Nanobody design against a PAS domain-containing protein

The target, a PAS domain-containing protein: MTKDNKLQASPLLSFDFYLESYHRLLGNLKKEADLKKITYLLGEEISQENQSLIKKENYDALVITDPDHSILWVNDGFIEMTGYRKNHALQKKPSFLQGKETSKTIKKEIREQLNAHHSFDGAVINYRKNGEPYLCHIKILPHYSPQKKLSCFIALEKELKAA

The starting nanobody, numbered sequentially along the chain: QVQLVESGGGLVQAGGSLRLSCAASGFTLRKYMVGWYRQAPGKEREFVAAIRISFDVTYYADSVKGRFTISRDNAKNTVYLQMNSLKPEDTAVYYCAVTRVIGSRNPEDYDYWGQGTQVTVSS

Backbone model:
Amino acid sequence: MTKDNKLQASPLLSFDFYLESYHRLLGNLKKEADLKKITYLLGEEISQENQSLIKKENYDALVITDPDHSILWVNDGFIEMTGYRKNHALQKKPSFLQGKETSKTIKKEIREQLNAHHSFDGAVINYRKNGEPYLCHIKILPHYSPQKKLSCFIALEKELKAA
Amino acid sequence: QVQLVESGGGLVQAGGSLRLSCAASGFTLRKYMVGWYRQAPGKEREFVAAIRISFDVTYYADSVKGRFTISRDNAKNTVYLQMNSLKPEDTAVYYCAVTRVIGSRNPEDYDYWGQGTQVTVSS
Repeated sequence: MTKDNKLQASPLLSFDFYLESYHRLLGNLKKEADLKKITYLLGEEISQENQSLIKKENYDALVITDPDHSILWVNDGFIEMTGYRKNHALQKKPSFLQGKETSKTIKKEIREQLNAHHSFDGAVINYRKNGEPYLCHIKILPHYSPQKKLSCFIALEKELKAA
Repeated sequence: QVQLVESGGGLVQAGGSLRLSCAASGFTLRKYMVGWYRQAPGKEREFVAAIRISFDVTYYADSVKGRFTISRDNAKNTVYLQMNSLKPEDTAVYYCAVTRVIGSRNPEDYDYWGQGTQVTVSS
């Protein structure tokens, strides 16, 4: 923990530093658990590039879809973010989260990039089960089989705080 | 060596049932999409059903949905296709195959194929 060597001007500064370091540790443990689950589900490790992106990216929800964008698996963060249970989301397309204020331009861009087997990085307005809109940063990564064929997509999602 | 072996085919009367097996040796089915295809004389190979074992996700062709059920036994490294309410149009050679491309119905995406087992449904 490199943060524990910061200036120790008061106990309150040290306590705040400790709390932030603790939350970083919990976040890192959750990412390690997600990576292990991905490896188990796929039966192979994802690319080092995608592993590095997952370790670096600030996300709460993780979604795996097939190449036709049907949901295969979600982590607990997805359930907490959206309010939908896992079984409700499985085999649906993530577009079920969209609604009145979801940009048609952004929806078109997502479809075009994923159909081209490219990544996507942007923000989308989604709707929780209770109908509440939220702004969601979504980074979508393609995963290829050892035979270099598109196997699935991995999406990393973070709710952006309202301004 | 990598091998897929189908079994359980045969002759059956319309309305009857058969259970096909696809057993793998030399690799584990757990990390694959395991698909069943069929080919009738003079026709192209047709997707029937598939399972992605680790995700526990199944796929069915519309023509068999509600009549066929795909399942697995991980301890035996085997996938099953339970075929109920069989019709003469189900007559074909049934093949199992595997791919890493999840949800694929394109036979060109499948890497290993079995020899096939004949299913004949009489009227």

Every structure and binding outcome here comes from prediction, and none is measured.

Trial 1 changes V to N at position 101 in the binder's CDR3, where valine rests against target K149. The N101 form is predicted to grip the target far less tightly than the starting design. It cannot be placed reliably on the target, which suggests that a polar amide is a poor substitute for valine's nonpolar contact.

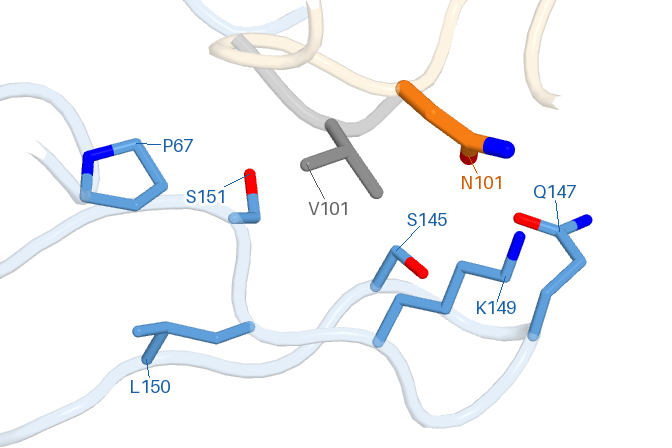
V to N at position 101, with the old side chain gray, the new one orange and target residues, including K149 and S151, blue. Only one of the repeated predictions is pictured each time, with dashes for its possible hydrogen bonds; the discussion ignores those that don't recur across predictions.

Trial 2 changes F to W at position 55 in CDR2 and V to G at position 101. F55 sits among target L41, L42, I64, L72 and W73, while V101 meets target K149. For this variant, predicted affinity declines sharply. No dependable binding mode emerges. Tryptophan may crowd the hydrophobic patch, or glycine may loosen CDR3.

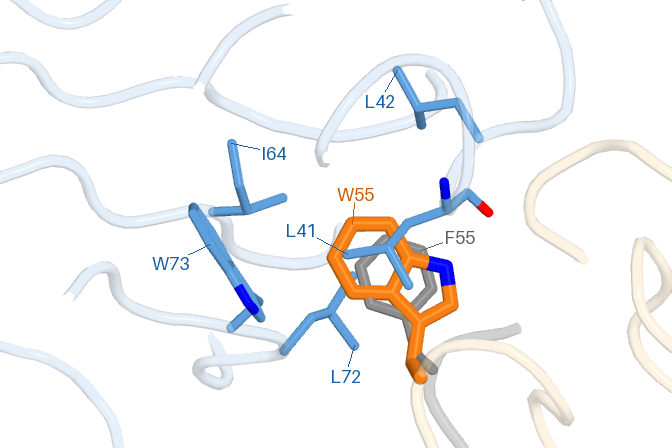
F to W at position 55, with target L41, L42, I64, L72 and W73.

Trial 3 changes R to G at position 52 in CDR2, where arginine hydrogen-bonds to the backbone of target L41 and L42. Against the best design so far, its computed binding is judged much worse. The binder's placement becomes uncertain, probably because glycine has no side chain to reach that backbone.

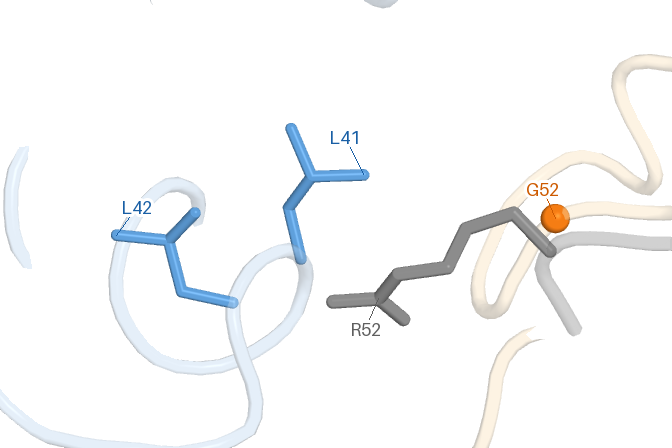
R to G at position 52, with target L41 and L42.

Trial 4 changes F to K at position 55 and I to Y at position 102 in CDR3. F55 covers the hydrophobic patch, while I102 lies against target D66 and L72 and shares a backbone-to-backbone hydrogen bond with target S151. With both changes present, modelled binding appears greatly diminished. No convincing complex forms. A charge among nonpolar residues could be responsible, as could the bulkier tyrosine.

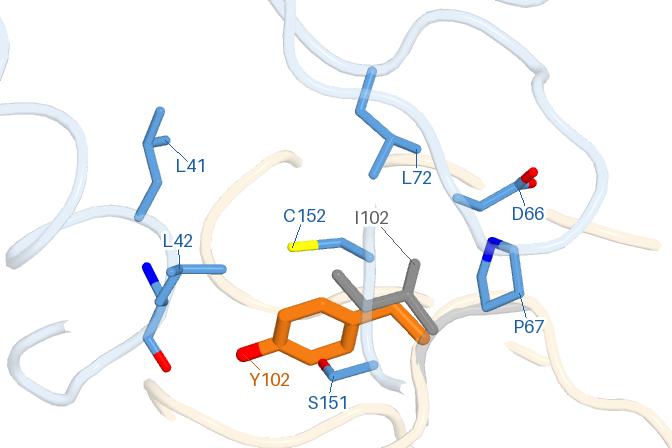
I to Y at position 102, overlaid on the earlier design's pose, with target D66, L72 and S151.

Trial 5 changes S to G at position 54 and Y to R at position 59, both in CDR2. S54 touches target L41 and hydrogen-bonds to its backbone, while Y59 only grazes target D66 and L72. Under these changes, predicted binding is better, and both are carried forward. R59 forms a salt bridge with target D66, and G54 hardly reaches target L41. Binder R52 and R100 gain contacts with target L42 and P146 respectively, binder V57 leaves target Q91, and binder D109 trades its salt bridge with target K149 for a backbone hydrogen bond. The new charge pair is a plausible benefit, but this trial cannot separate the two changes.

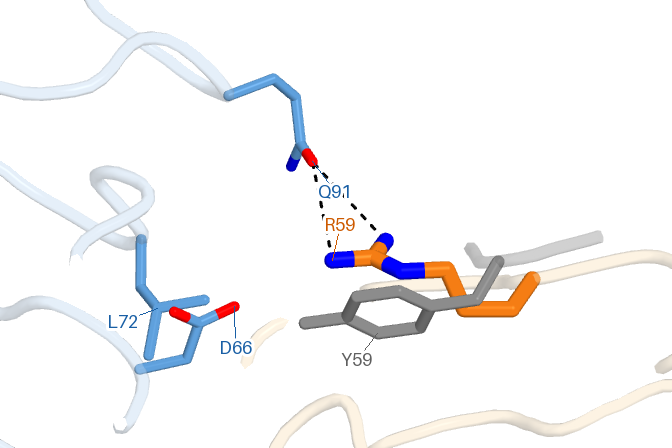
Y to R at position 59, with target D66, L72 and Q91.

Trial 6 changes G to N at position 54, where glycine just brushes target L41. Carrying N54, the binder is expected to be far weaker than the best design so far. Asparagine touches target Y40 and L41 and hydrogen-bonds to the Y40 backbone, while binder R52 loses its close fit against target L42. Despite the added contacts, a side chain here may strain the loop.

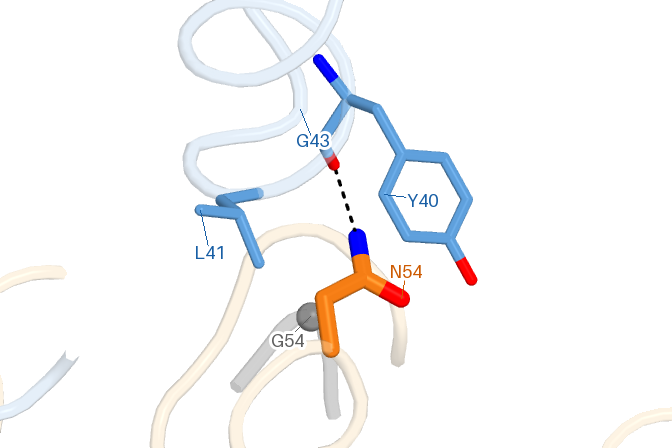
G to N at position 54, with target Y40, L41 and G43.

Trial 7 changes K to W at position 31 in CDR1 and I to Q at position 102. K31 touches target G43, and I102 engages target D66, L72 and S151. This form is predicted to hold the target much less tightly. Its position on the target is unresolved. Tryptophan may be too large, or glutamine too polar beside target L72.

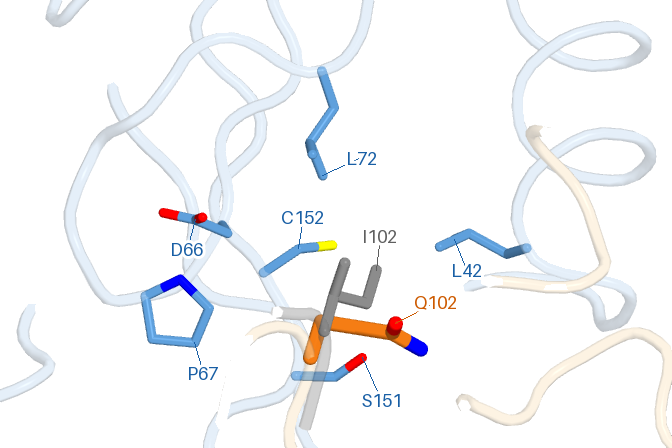
I to Q at position 102, overlaid on the earlier design's pose, with target D66, L72 and S151.

Trial 8 changes F to V at position 55, whose ring spans target L41, L42, I64, L72 and W73. For the V55 variant, computed affinity falls steeply. No reliable complex is found. Valine is also nonpolar, so the patch probably needs the reach and shape of the ring as well.

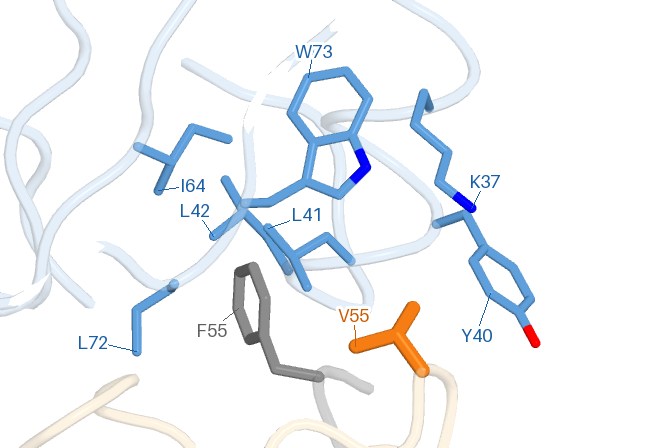
F to V at position 55, with target L41, L42, I64, L72 and W73.

Trial 9 changes R to Q at position 30 in CDR1 and Y to I at position 112 in CDR3. R30 hydrogen-bonds to the backbone of target Y40, and Y112 skims target Q147. Compared with the best design so far, predicted binding is judged far worse. Neither new residue keeps a consistent contact with the target. The lost hydrogen bond may matter, or Y112 may help support CDR3.

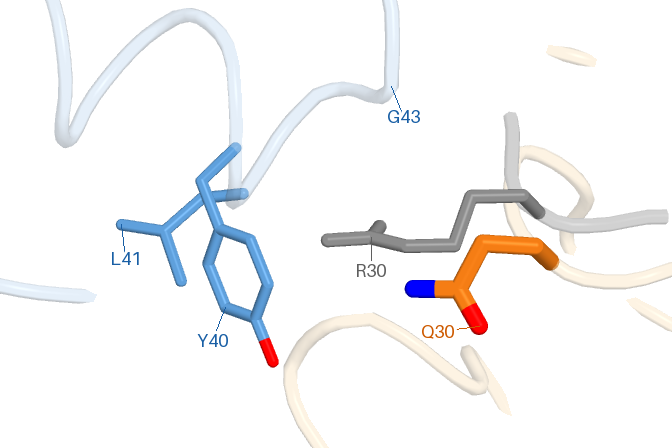
R to Q at position 30, with target Y40, L41 and G43.

Trial 10 changes R to K at position 52, where arginine bonds to the backbone of target L41 and L42 and leans on the latter. In the presence of K52, modelled binding appears enhanced, and the change is kept. Lysine preserves the backbone hydrogen bonds. Binder V57 now meets target L72, while binder K31 and D111 lose their contacts with target G43 and Q147 respectively. Given the result with glycine, this helix end seems to need a hydrogen-bond donor, and the slimmer lysine may fit more easily.

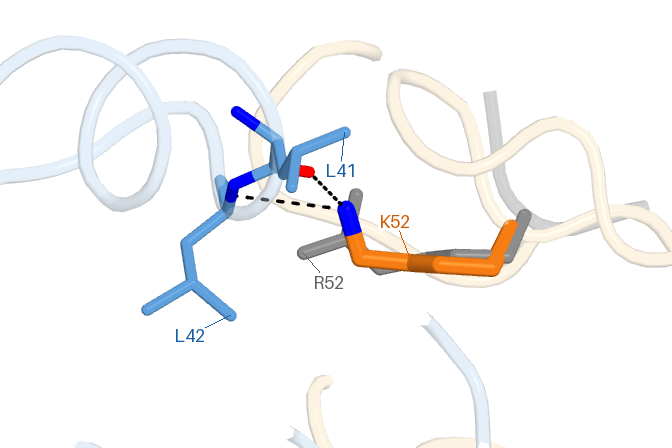
R to K at position 52, with target L41 and L42.

Trial 11 changes I to M at position 102 and D to N at position 111, both in CDR3. I102 fits against target D66, L72 and S151 and bonds to the S151 backbone, while D111 lightly touches target Q147 and K149. Under these changes, computed binding is much worse. M102 still meets target D66 and L72 but loses S151, N111 has no lasting contact, and binder E108 loses its backbone hydrogen bond to target K149. CDR3 seems to slip, though either change could cause that.

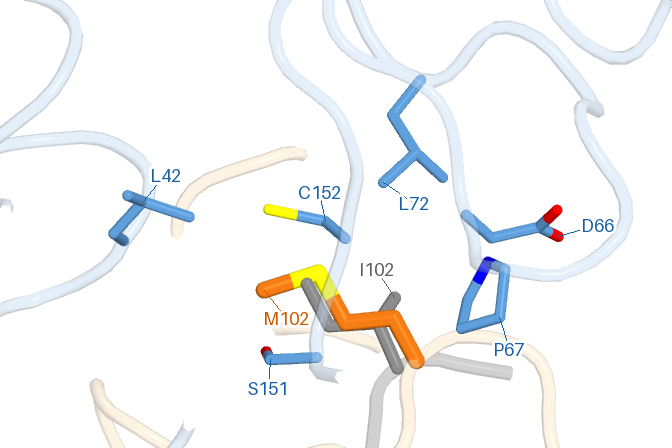
I to M at position 102, with target D66, L72 and S151.

Trial 12 changes G to S at position 54, restoring the starting residue where glycine grazes target Y40 and L41. Carrying S54, the binder is predicted to be much weaker than the best design so far. Serine regains its contact and hydrogen bond with target L41, and binder K31 and R100 settle against target G43 and E44 respectively. These gains do not explain the drop, but the reversal shows that glycine itself matters in this design.

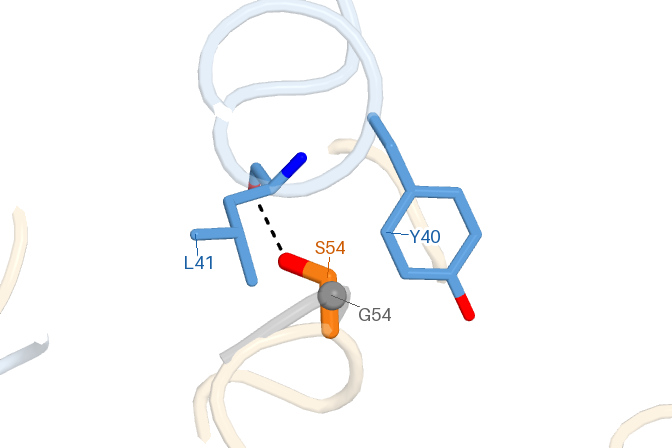
G to S at position 54, with target Y40 and L41.

Trial 13 changes D to W at position 109 in CDR3, where aspartate now has only marginal contact with target K149. The W109 form is modelled as gripping the target far less tightly. It finds no trustworthy placement. The large ring may disturb the loop, or a negative charge near target K149 may help even without close contact.

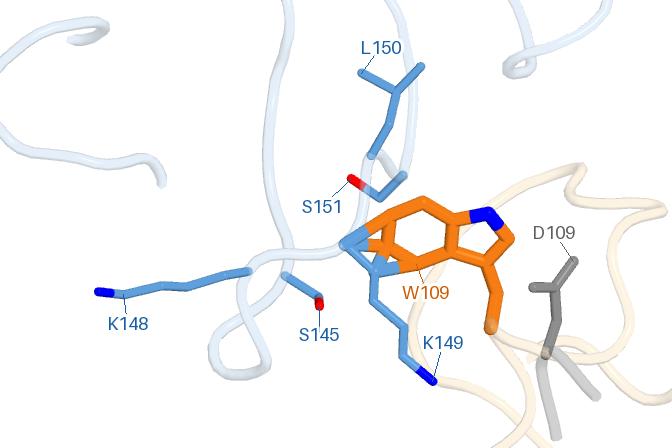
D to W at position 109, with target K148, K149 and L150.

Trial 14 changes E to I at position 108 and D to S at position 109. The E108 backbone hydrogen-bonds to target K149, which D109 only brushes. For this variant, predicted affinity declines greatly. I108 scarcely reaches target K149, and the backbone hydrogen bond passes to S109. Removing negative charge near that lysine is a possible cause, consistent with trial 13.

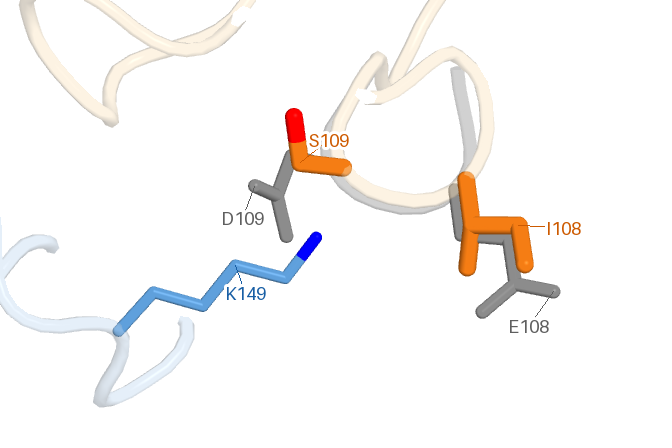
E to I at position 108 and D to S at position 109, with target K149.

Trial 15 changes F to W at position 55 and R to K at position 100 in CDR3. F55 occupies the hydrophobic patch. R100 forms a salt bridge with target E44, touches target S145 and P146, and bonds through its backbone to target S151. Set against the best design so far, modelled binding is judged far worse. No clear arrangement of the complex results. Tryptophan may be too bulky or lysine too short, but neither is tested alone.

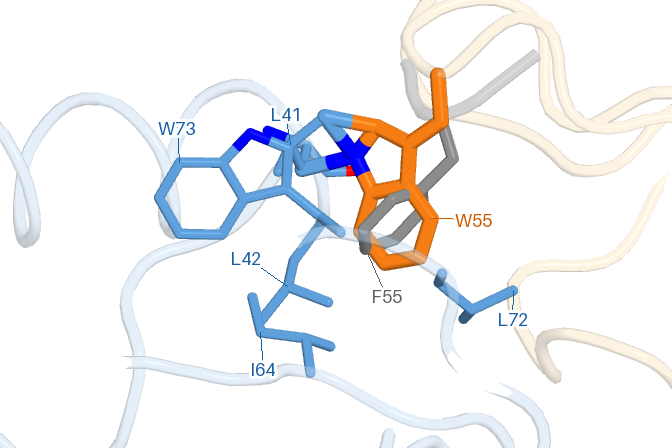
F to W at position 55, with target L41, L42, I64, L72 and W73.

Trial 16 changes G to A at position 54 and F to L at position 55. G54 skims target Y40 and L41, beside the patch that F55 fills. With this pair present, predicted binding appears sharply diminished. A54 touches target L41, and L55 keeps target L41 and L72 but loses L42, I64 and W73. Binder K31 gains contact with target G43, and binder R100 bonds to that glycine's backbone. Poorer coverage of the patch and the loss of G54 could both contribute.

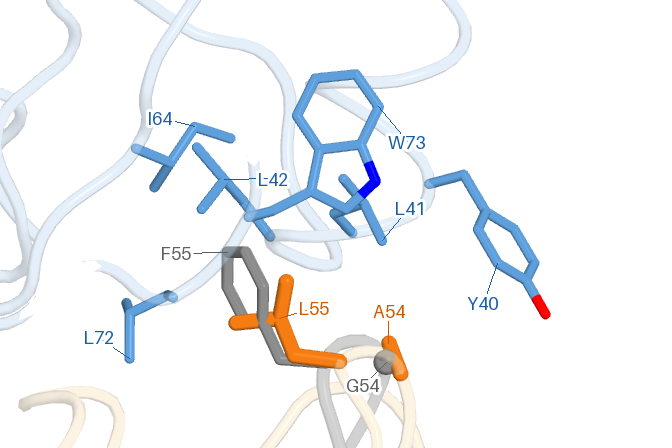
G to A at position 54 and F to L at position 55, with target Y40, L41, L42, I64, L72 and W73.

Trial 17 changes G to M at position 54, where glycine makes faint contact with target Y40 and L41. Under this change, computed binding is far worse. Methionine lies against both residues, and binder K31 and D111 regain target G43 and Q147. However, binder R30 loses its hydrogen bond to target Y40, and binder V57 leaves target L72. As with asparagine and serine, the side chain may hinder a loop shape that glycine allows.

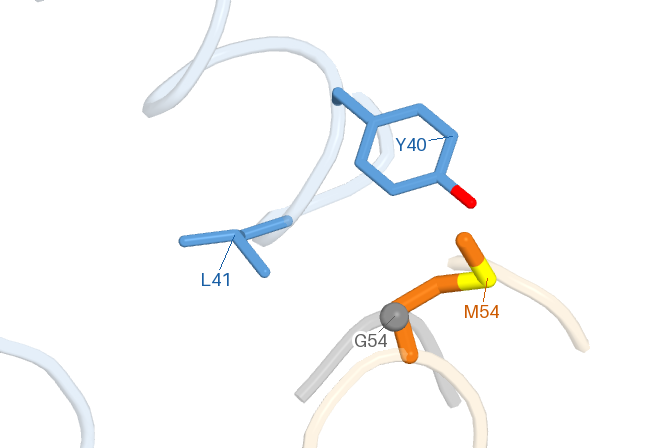
G to M at position 54, with target Y40 and L41.

The best design overall comes from trial 10 and carries S to G at position 54, Y to R at position 59 and R to K at position 52. Its interface is modelled with confidence, and it is predicted to bind far better than the starting design.

Its sequence: QVQLVESGGGLVQAGGSLRLSCAASGFTLRKYMVGWYRQAPGKEREFVAAIKIGFDVTRYADSVKGRFTISRDNAKNTVYLQMNSLKPEDTAVYYCAVTRVIGSRNPEDYDYWGQGTQVTVSS

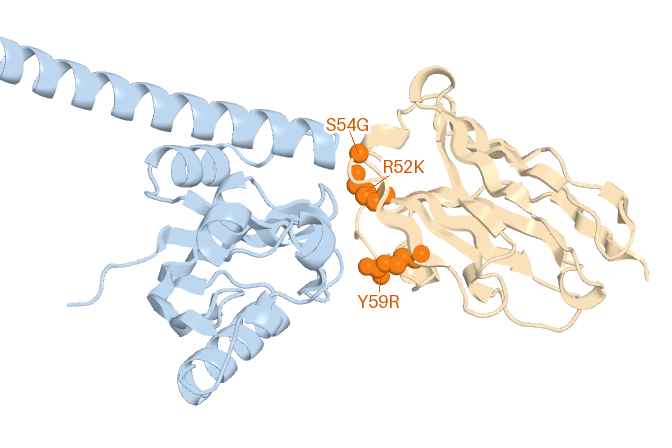
The whole final complex, with the target pale blue, the binder pale orange and the side chains that differ from the start as orange spheres.

Against this target, the predictions favor a CDR2 with phenylalanine at position 55, covering target L41, L42, I64, L72 and W73. Around it, they favor glycine at 54 and lysine at 52, which bonds to the backbone of target L41 and L42. Arginine at 59 pairs with target D66, although its contribution is never isolated. In CDR3, the favored design keeps R100 paired with target E44, nonpolar V101 against target K149, I102 against target D66, L72 and S151, and acidic residues at 108 and 109 near target K149. In CDR1, it keeps R30 bonded to the backbone of target Y40.

The predictions argue against adding a side chain at binder position 54, even one that makes more contacts, and against removing the donor at 52, shrinking 55, or placing asparagine at 101 or tryptophan at 109. Replacements at 30, 100, 102 and 108, and larger or charged residues at 55, also fare poorly, but only ever alongside another change, so the case against them is less direct.